The target, a bacterial sarcosine oxidase or possibly one domain of it, had this sequence: MSLRSPLEGCGTIEGPGGLLLRDLSLALREGVRGAGAREWLMASGHTLPDAPNQIVASGGSGWVMSLSHREFWLLQPDSEASSGRPTSEAVAAGVWPLYCQHSHAWLQLAGEERAEVMAKLCGVDLSEVVFPLGNVAQTQAARMSVIVAAHQNPSGQSVFSMFVDQSLARYLWEAIEDAMGEWLE

The starting binder had this one: QSLLEEFDEYEDGAKLVFYAFNYVVFRNGDDEIAEAIGKLYLKLAEENPNLTAKETLDFFVKEIKKLDPKNADEIIEKLFSQIKTILKYL

Co-folded model of the target and the binder:
Amino acid sequence: MSLRSPLEGCGTIEGPGGLLLRDLSLALREGVRGAGAREWLMASGHTLPDAPNQIVASGGSGWVMSLSHREFWLLQPDSEASSGRPTSEAVAAGVWPLYCQHSHAWLQLAGEERAEVMAKLCGVDLSEVVFPLGNVAQTQAARMSVIVAAHQNPSGQSVFSMFVDQSLARYLWEAIEDAMGEWLE
Amino acid sequence: QSLLEEFDEYEDGAKLVFYAFNYVVFRNGDDEIAEAIGKLYLKLAEENPNLTAKETLDFFVKEIKKLDPKNADEIIEKLFSQIKTILKYL
């Protein structure tokens, strides 16, 4: 059964300098949590960040994001490699699947001015000097709890991936759209 | 009631309830309590391969009240809210 995006009907927003806000909420992702999660993922062939609040490329076209020492999200994992779902043995040992496909919306902002757009909404300095590729912040944007990851998309463009509770997705989309307005005139 | 009926209409409704539990308890709660309840659930599910969404929800409600009675009402409300959210986008 196919899921629907909480941002259905919002389309995309394009602007100068490669500014692009997209809805990736239907893109595959999986999560794993537990004291053994890191070891299990490494044994399964995934490349993992060295520390929490980091994101790295893993496999052919996906990423692994670490949100704590015990929690990892696999973003668009390679379908030919092992998924992020632990084996029944791993689950019995306390390495748990974490539901992140339907818990959060996934928004992605590209463009030269993406940090300036987000500066209107977020108190964390997301400039490339302070927040280079590979960084993750668990913070607030527009008064909503948001996970922000600086990484490259498959085309090699630098982007912010943003994850927010799916019930708040449209509020965040509209806030980012409003913030982008300075550049869309 | 209406919520549970909708979940039982979907294949793997018990699995969706378990996923909502993981979201609420593992991500926003105490890992030790979440792991304890999760282990009990896995044993229950192994013994009951046709476990329904209602049975799964009743199990989680019962175990949350037992292991974290101080916070149980808040956790249970969040669990129901997450289930409603999942159903909205199915």

The site on the target included strand residues W96, P97 and L98, the loop at Y99 and a helix carrying S88, V91 and A92. It also held charged residues, among them R33, R70, E71 and D165. The binder faced it mainly with helices 2, 3 and 5. Every structure and outcome here was computed, and none was measured in an assay. Each trial made one substitution in the incumbent, the best design up to that point.

Trial 1 was F26R, in helix 2, where the binder's phenylalanine lay against target R33 and W96 and its backbone hydrogen-bonded to R33. I'd call it a loser for predicted binding. The variant had no reliable pose, perhaps because it traded aromatic packing for a positive charge near R33.

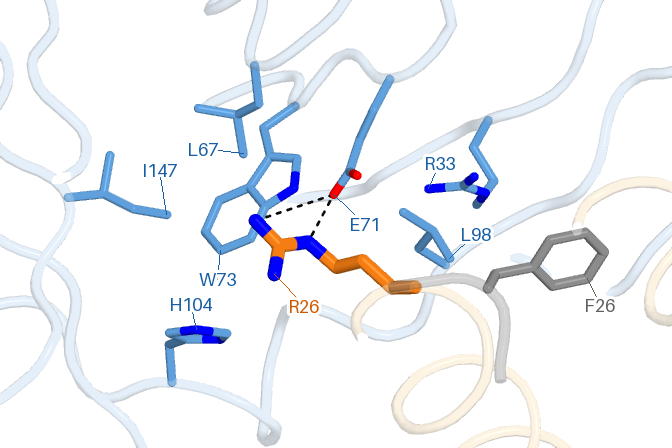
F26R near target R33, E71 and W73, with the old side chain gray, the new one orange and the target's residues blue. Each close-up shows one of several predicted models, with close polar atoms joined by dashes; the text goes by what most predictions agree on, which may be fewer bonds.

Trial 2, Y19L, replaced a helix 2 tyrosine that rested on target Y99. Per the model, binding moved neither up nor down to speak of, and the incumbent stayed. Leucine touched target P97 as well as Y99, so an aliphatic side chain apparently served about as well as the ring.

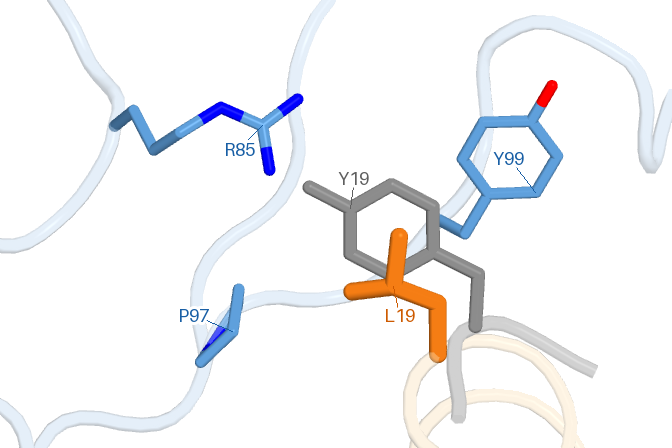
Y19L with target R85, P97 and Y99.

Trial 3, F18E, changed a helix 2 phenylalanine that packed against target W96. Afterward the binder was predicted to bind far more strongly, and the variant became the incumbent. The glutamate lay against target Y99 and hydrogen-bonded to it, while binder Y19 gained contact with target H102 and binder N22 with target L98. A polar partner for Y99 seemed to be worth more here than a ring on W96.

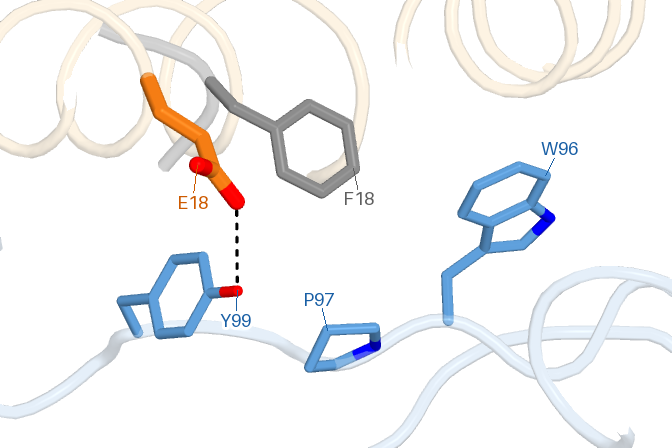
F18E with target W96, P97 and Y99.

Trial 4 was L42Y, in helix 3, where leucine only grazed target V91 and A92. The computed binding call was a gain, and the substitution joined F18E in the incumbent. Tyrosine packed against target V91 and P97 and hydrogen-bonded to Y99, while binder D31 and A34 settled onto target W96. The longer side chain probably filled space that leucine could not, with a hydroxyl to pair at its tip.

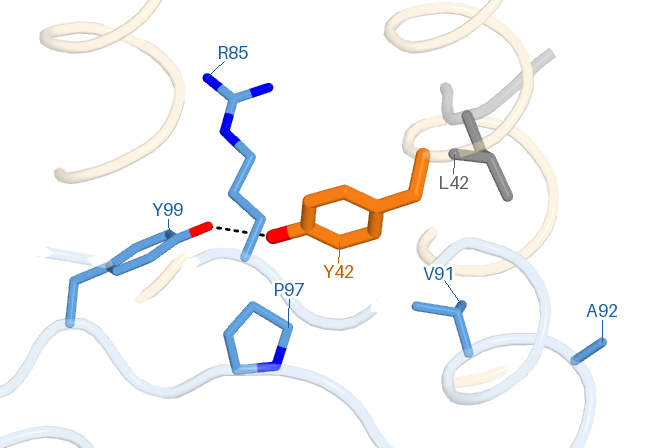
L42Y with target V91, A92, P97 and Y99.

Trial 5, E35V, replaced a helix 3 glutamate lying against target W96. I'd call it a heavy loser in the prediction. Valine scarcely reached target V91 or W96, and binder K39 lost its contact with V91. Valine is short and a poor helix former, and either trait could have mattered.

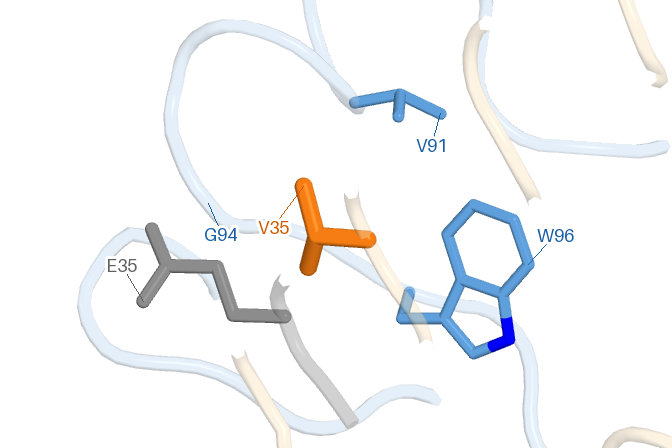
E35V with target V91, G94 and W96.

Trial 6 was N22Y. This helix 2 asparagine hydrogen-bonded to the target backbone at P97 and Y99 and packed against L98 and Y99. Per the model, binding moved sharply downward. Tyrosine lay on target W96 and P97 without those bonds, and binder E18 lost its hold on target Y99. The ring apparently could not replace a small amide matched to the backbone.

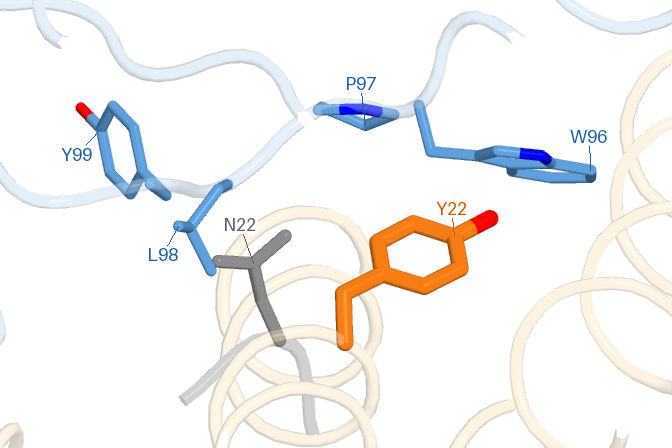
N22Y with target W96, P97, L98 and Y99.

Trial 7, A45V, enlarged a helix 3 alanine that just brushed target R85. The resulting binder was predicted to bind far more weakly. It had no dependable pose, and so slight an original contact did not explain why. A branched side chain may have crowded the interface or disturbed the helix.

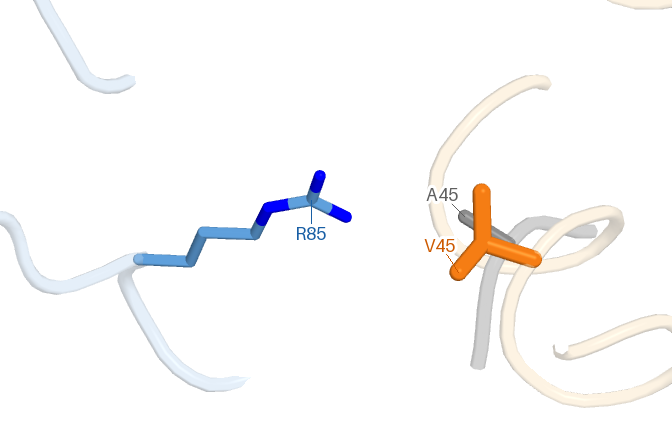
A45V laid onto the earlier design's pose, with target R85.

Trial 8 was R27F, at a helix 2 arginine that formed a salt bridge with target E71 and packed against E71 and L98. The predicted binding call was a large loss. Phenylalanine found target W73, L98, C100 and H104, but the salt bridge was gone and binder F26 changed backbone partners. The new packing seemed a poor exchange for the charge pair.

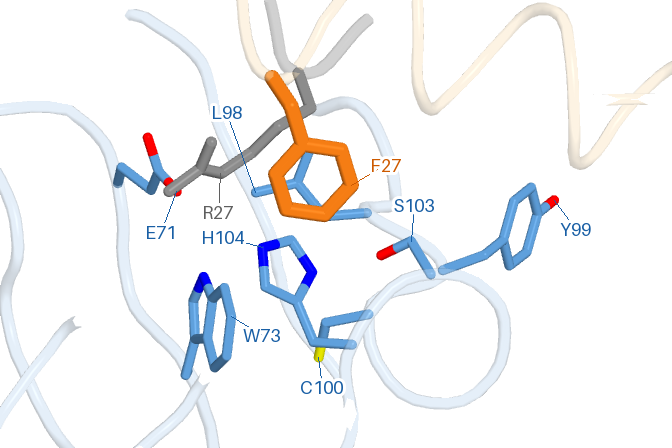
R27F with target E71, W73, L98 and H104.

Trial 9, N22F, again replaced the asparagine bonded to the target backbone at P97 and Y99. I'd call it a loser for modelled binding, by a wide margin. Like tyrosine, phenylalanine sat on target W96 and P97 without the hydrogen bonds, which suggested that tyrosine's hydroxyl had not been the problem.

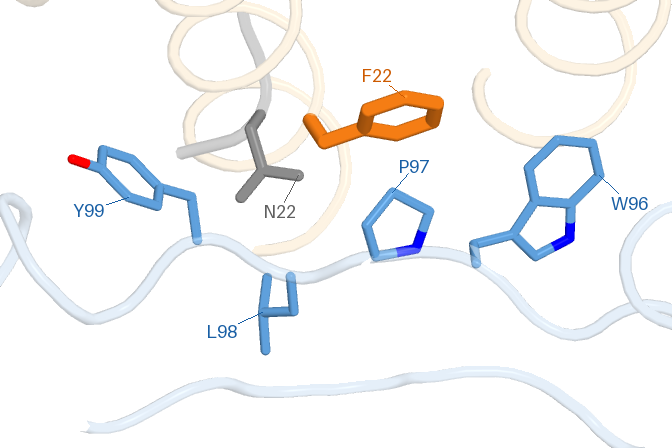
N22F with target W96, P97, L98 and Y99.

Trial 10, K39A, shortened a helix 3 lysine that lay across target V91 and A92. Per the model, binding dropped steeply. Alanine only skimmed target W96, and binder F26, R27 and D31 each lost a contact. A lysine is mostly hydrocarbon, and its stem had probably been supplying useful packing.

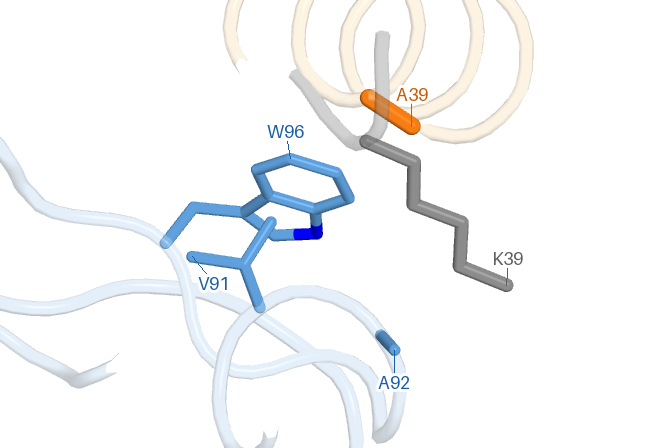
K39A with target V91, A92 and W96.

Trial 11 was E46D, at a helix 3 glutamate hydrogen-bonded to target S88. The variant was expected to bind about as strongly as before, and the incumbent stood. Aspartate kept the bond, so the serine seemed within reach of either length of side chain.

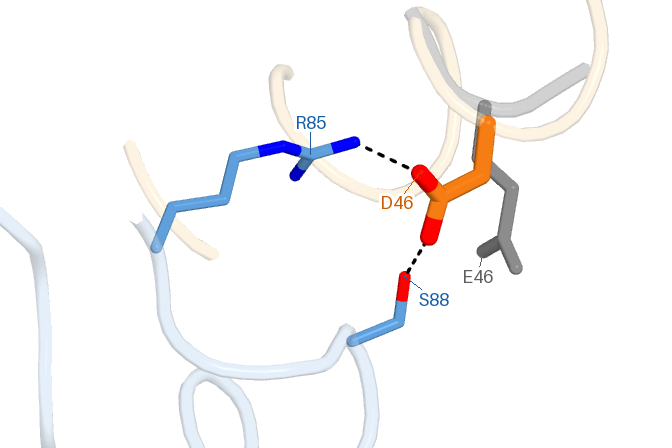
E46D with target R85 and S88.

Trial 12, D31A, removed a helix 3 carboxylate that formed salt bridges with target R33 and R70, from a residue that also packed against R70 and W96. The computed binding call was a severe loss. No trustworthy pose emerged. With two arginines left without their acidic partner, the binder had plausibly lost an anchor.

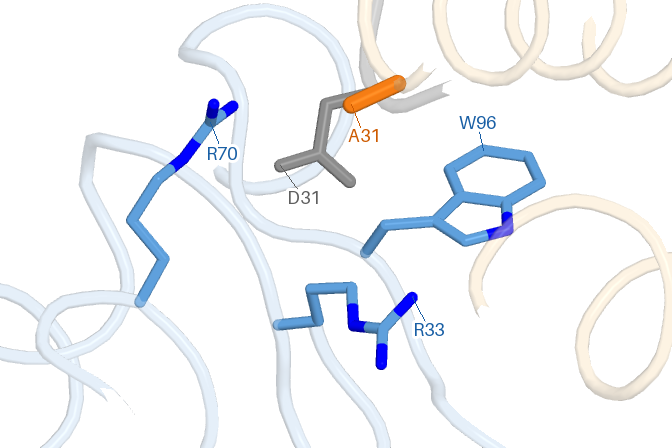
D31A with target R33, R70 and W96.

Trial 13, N22L, put a side chain of similar size in place of the asparagine bonded to the target backbone at P97 and Y99. I'd call it a major loser for predicted binding. Leucine hardly met target P97 and L98, and binder E18 and Y23 lost their hydrogen bonds to target Y99 and D165. Bulk alone therefore seemed an unlikely explanation at this position, since what all the replacements lacked was the amide.

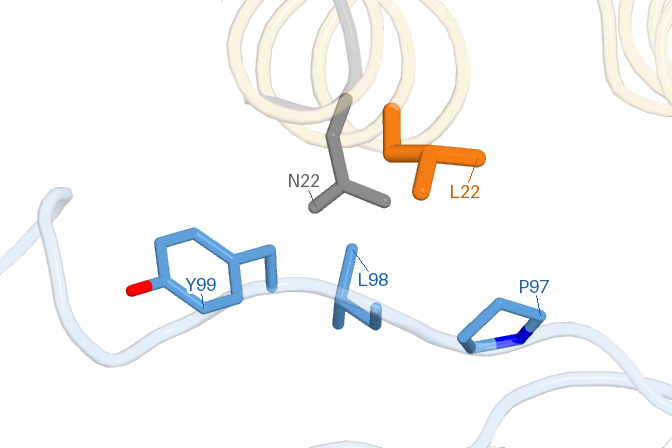
N22L with target P97, L98 and Y99.

Trial 14 was D30F, at a binder loop aspartate with no consistent target contact. Per the model, binding moved far downward. Phenylalanine made no lasting contact either, yet binder E18 came away from target Y99. Contacts at position 30 could not account for this, though the aspartate may have helped shape the turn between helices 2 and 3.

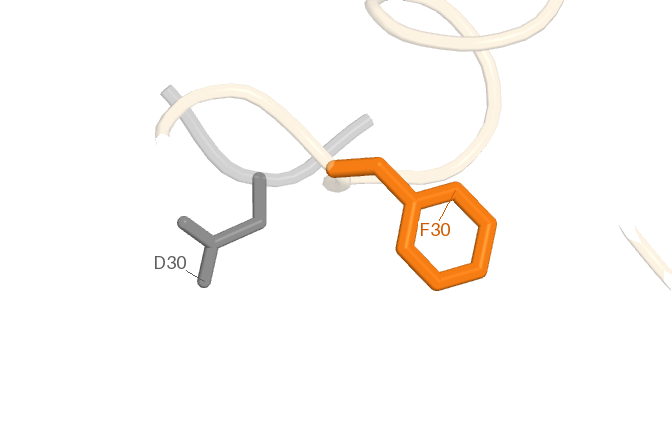
D30F, with no target residue close enough to be drawn.

Trial 15, E46Q, neutralized the glutamate hydrogen-bonded to target S88. Predicted binding remained about as strong as before, and the substitution was not kept. Glutamine preserved the bond, as aspartate had, suggesting that the serine needed a polar partner but not a charged one.

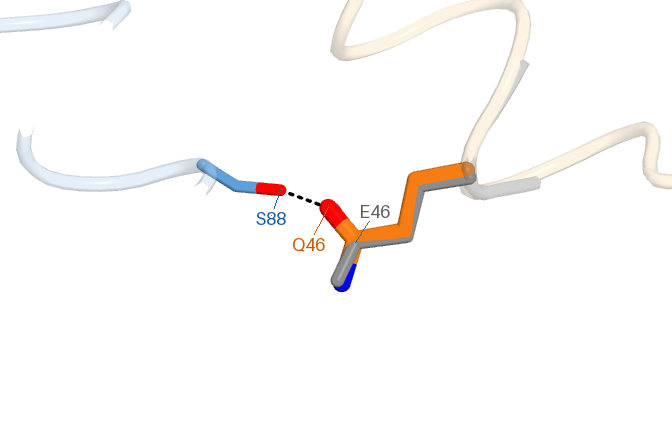
E46Q with target S88.

Trial 16, R27S, shortened the arginine that paired with target E71 and packed against L98. The modelled binding call was a large loss. The variant could not be placed with confidence. Serine offered neither charge nor reach, so it presumably gave up both the salt bridge and the packing.

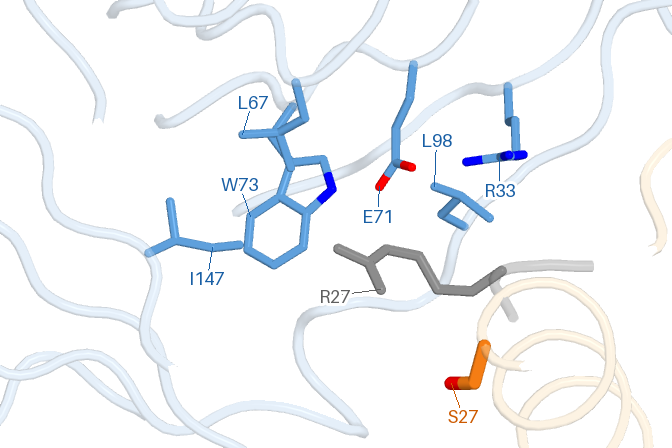
R27S laid onto the earlier design's pose, with target E71, W73 and L98.

Trial 17 was Q82R, in helix 5, where glutamine made only glancing contact with target H102, S103 and Q166. I'd call it a winner for predicted binding, and it entered the incumbent. Arginine formed a salt bridge with target D165, although binder Y23 stopped packing against target H104. Added length and positive charge probably turned a marginal position into a useful one.

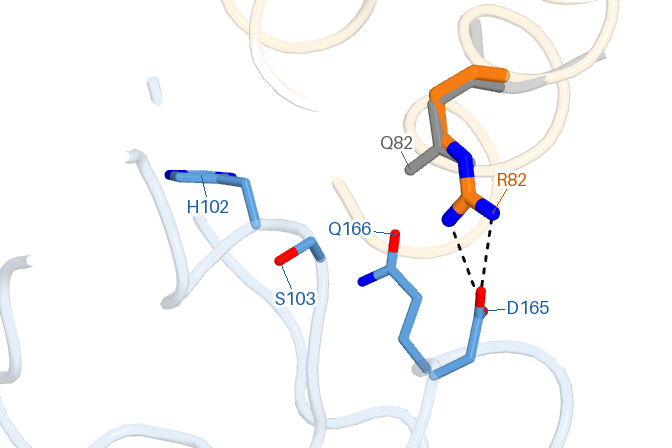
Q82R with target H102, S103, D165 and Q166.

Trial 18, R27Y, replaced the arginine that still paired with target E71 and lay against L98. Per the model, binding fell a long way. Tyrosine packed against target H104, and binder N22, F26 and D31 each lost a contact. As with phenylalanine and serine, the missing positive charge was the likeliest cause.

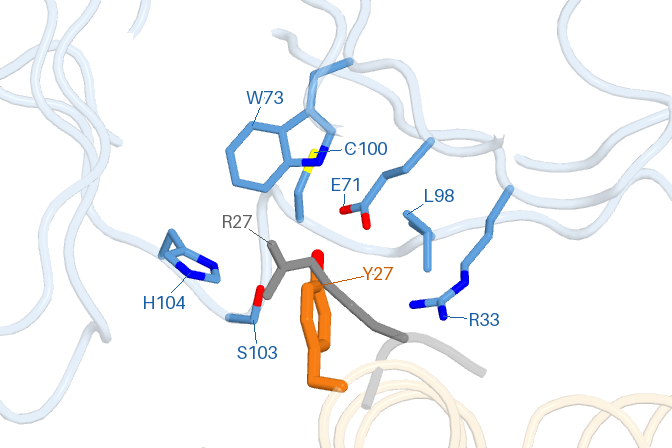
R27Y with target E71, W73, L98 and H104.

The best design overall carried F18E, L42Y and Q82R. It was predicted to bind far better than the start, with a confidently modelled interface, and had this sequence: QSLLEEFDEYEDGAKLVEYAFNYVVFRNGDDEIAEAIGKLYYKLAEENPNLTAKETLDFFVKEIKKLDPKNADEIIEKLFSRIKTILKYL

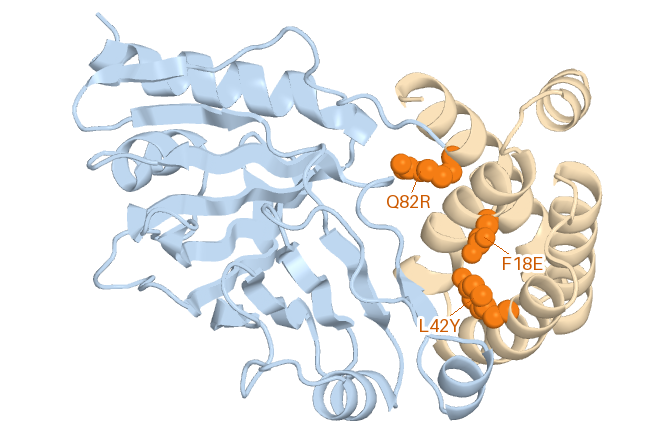
The whole final complex, with the target pale blue, the binder pale orange and the side chains that differ from the start as orange spheres.

The predictions favored a binder that met the target's W96 to Y99 stretch with both packing and hydrogen bonds. On the binder, that meant asparagine at 22 for the exposed backbone, glutamate at 18 and tyrosine at 42 for target Y99, and phenylalanine at 26 on target W96. Long side chains at binder 35 and 39 covered target W96, V91 and A92. Around this center they favored complementary charges: binder R27 for target E71, binder D31 for target R33 and R70, and binder R82 for target D165.

Binder position 19 accepted tyrosine or leucine, and 46 accepted each polar partner tried for target S88. The changes to avoid, as modelled, were hydrophobic replacements for binder N22, loss of the charge at 27 or 31, arginine at 26, and short side chains at 35 or 39. Valine at 45 and phenylalanine at 30 were also disfavored, even though those positions had little or no contact with the target.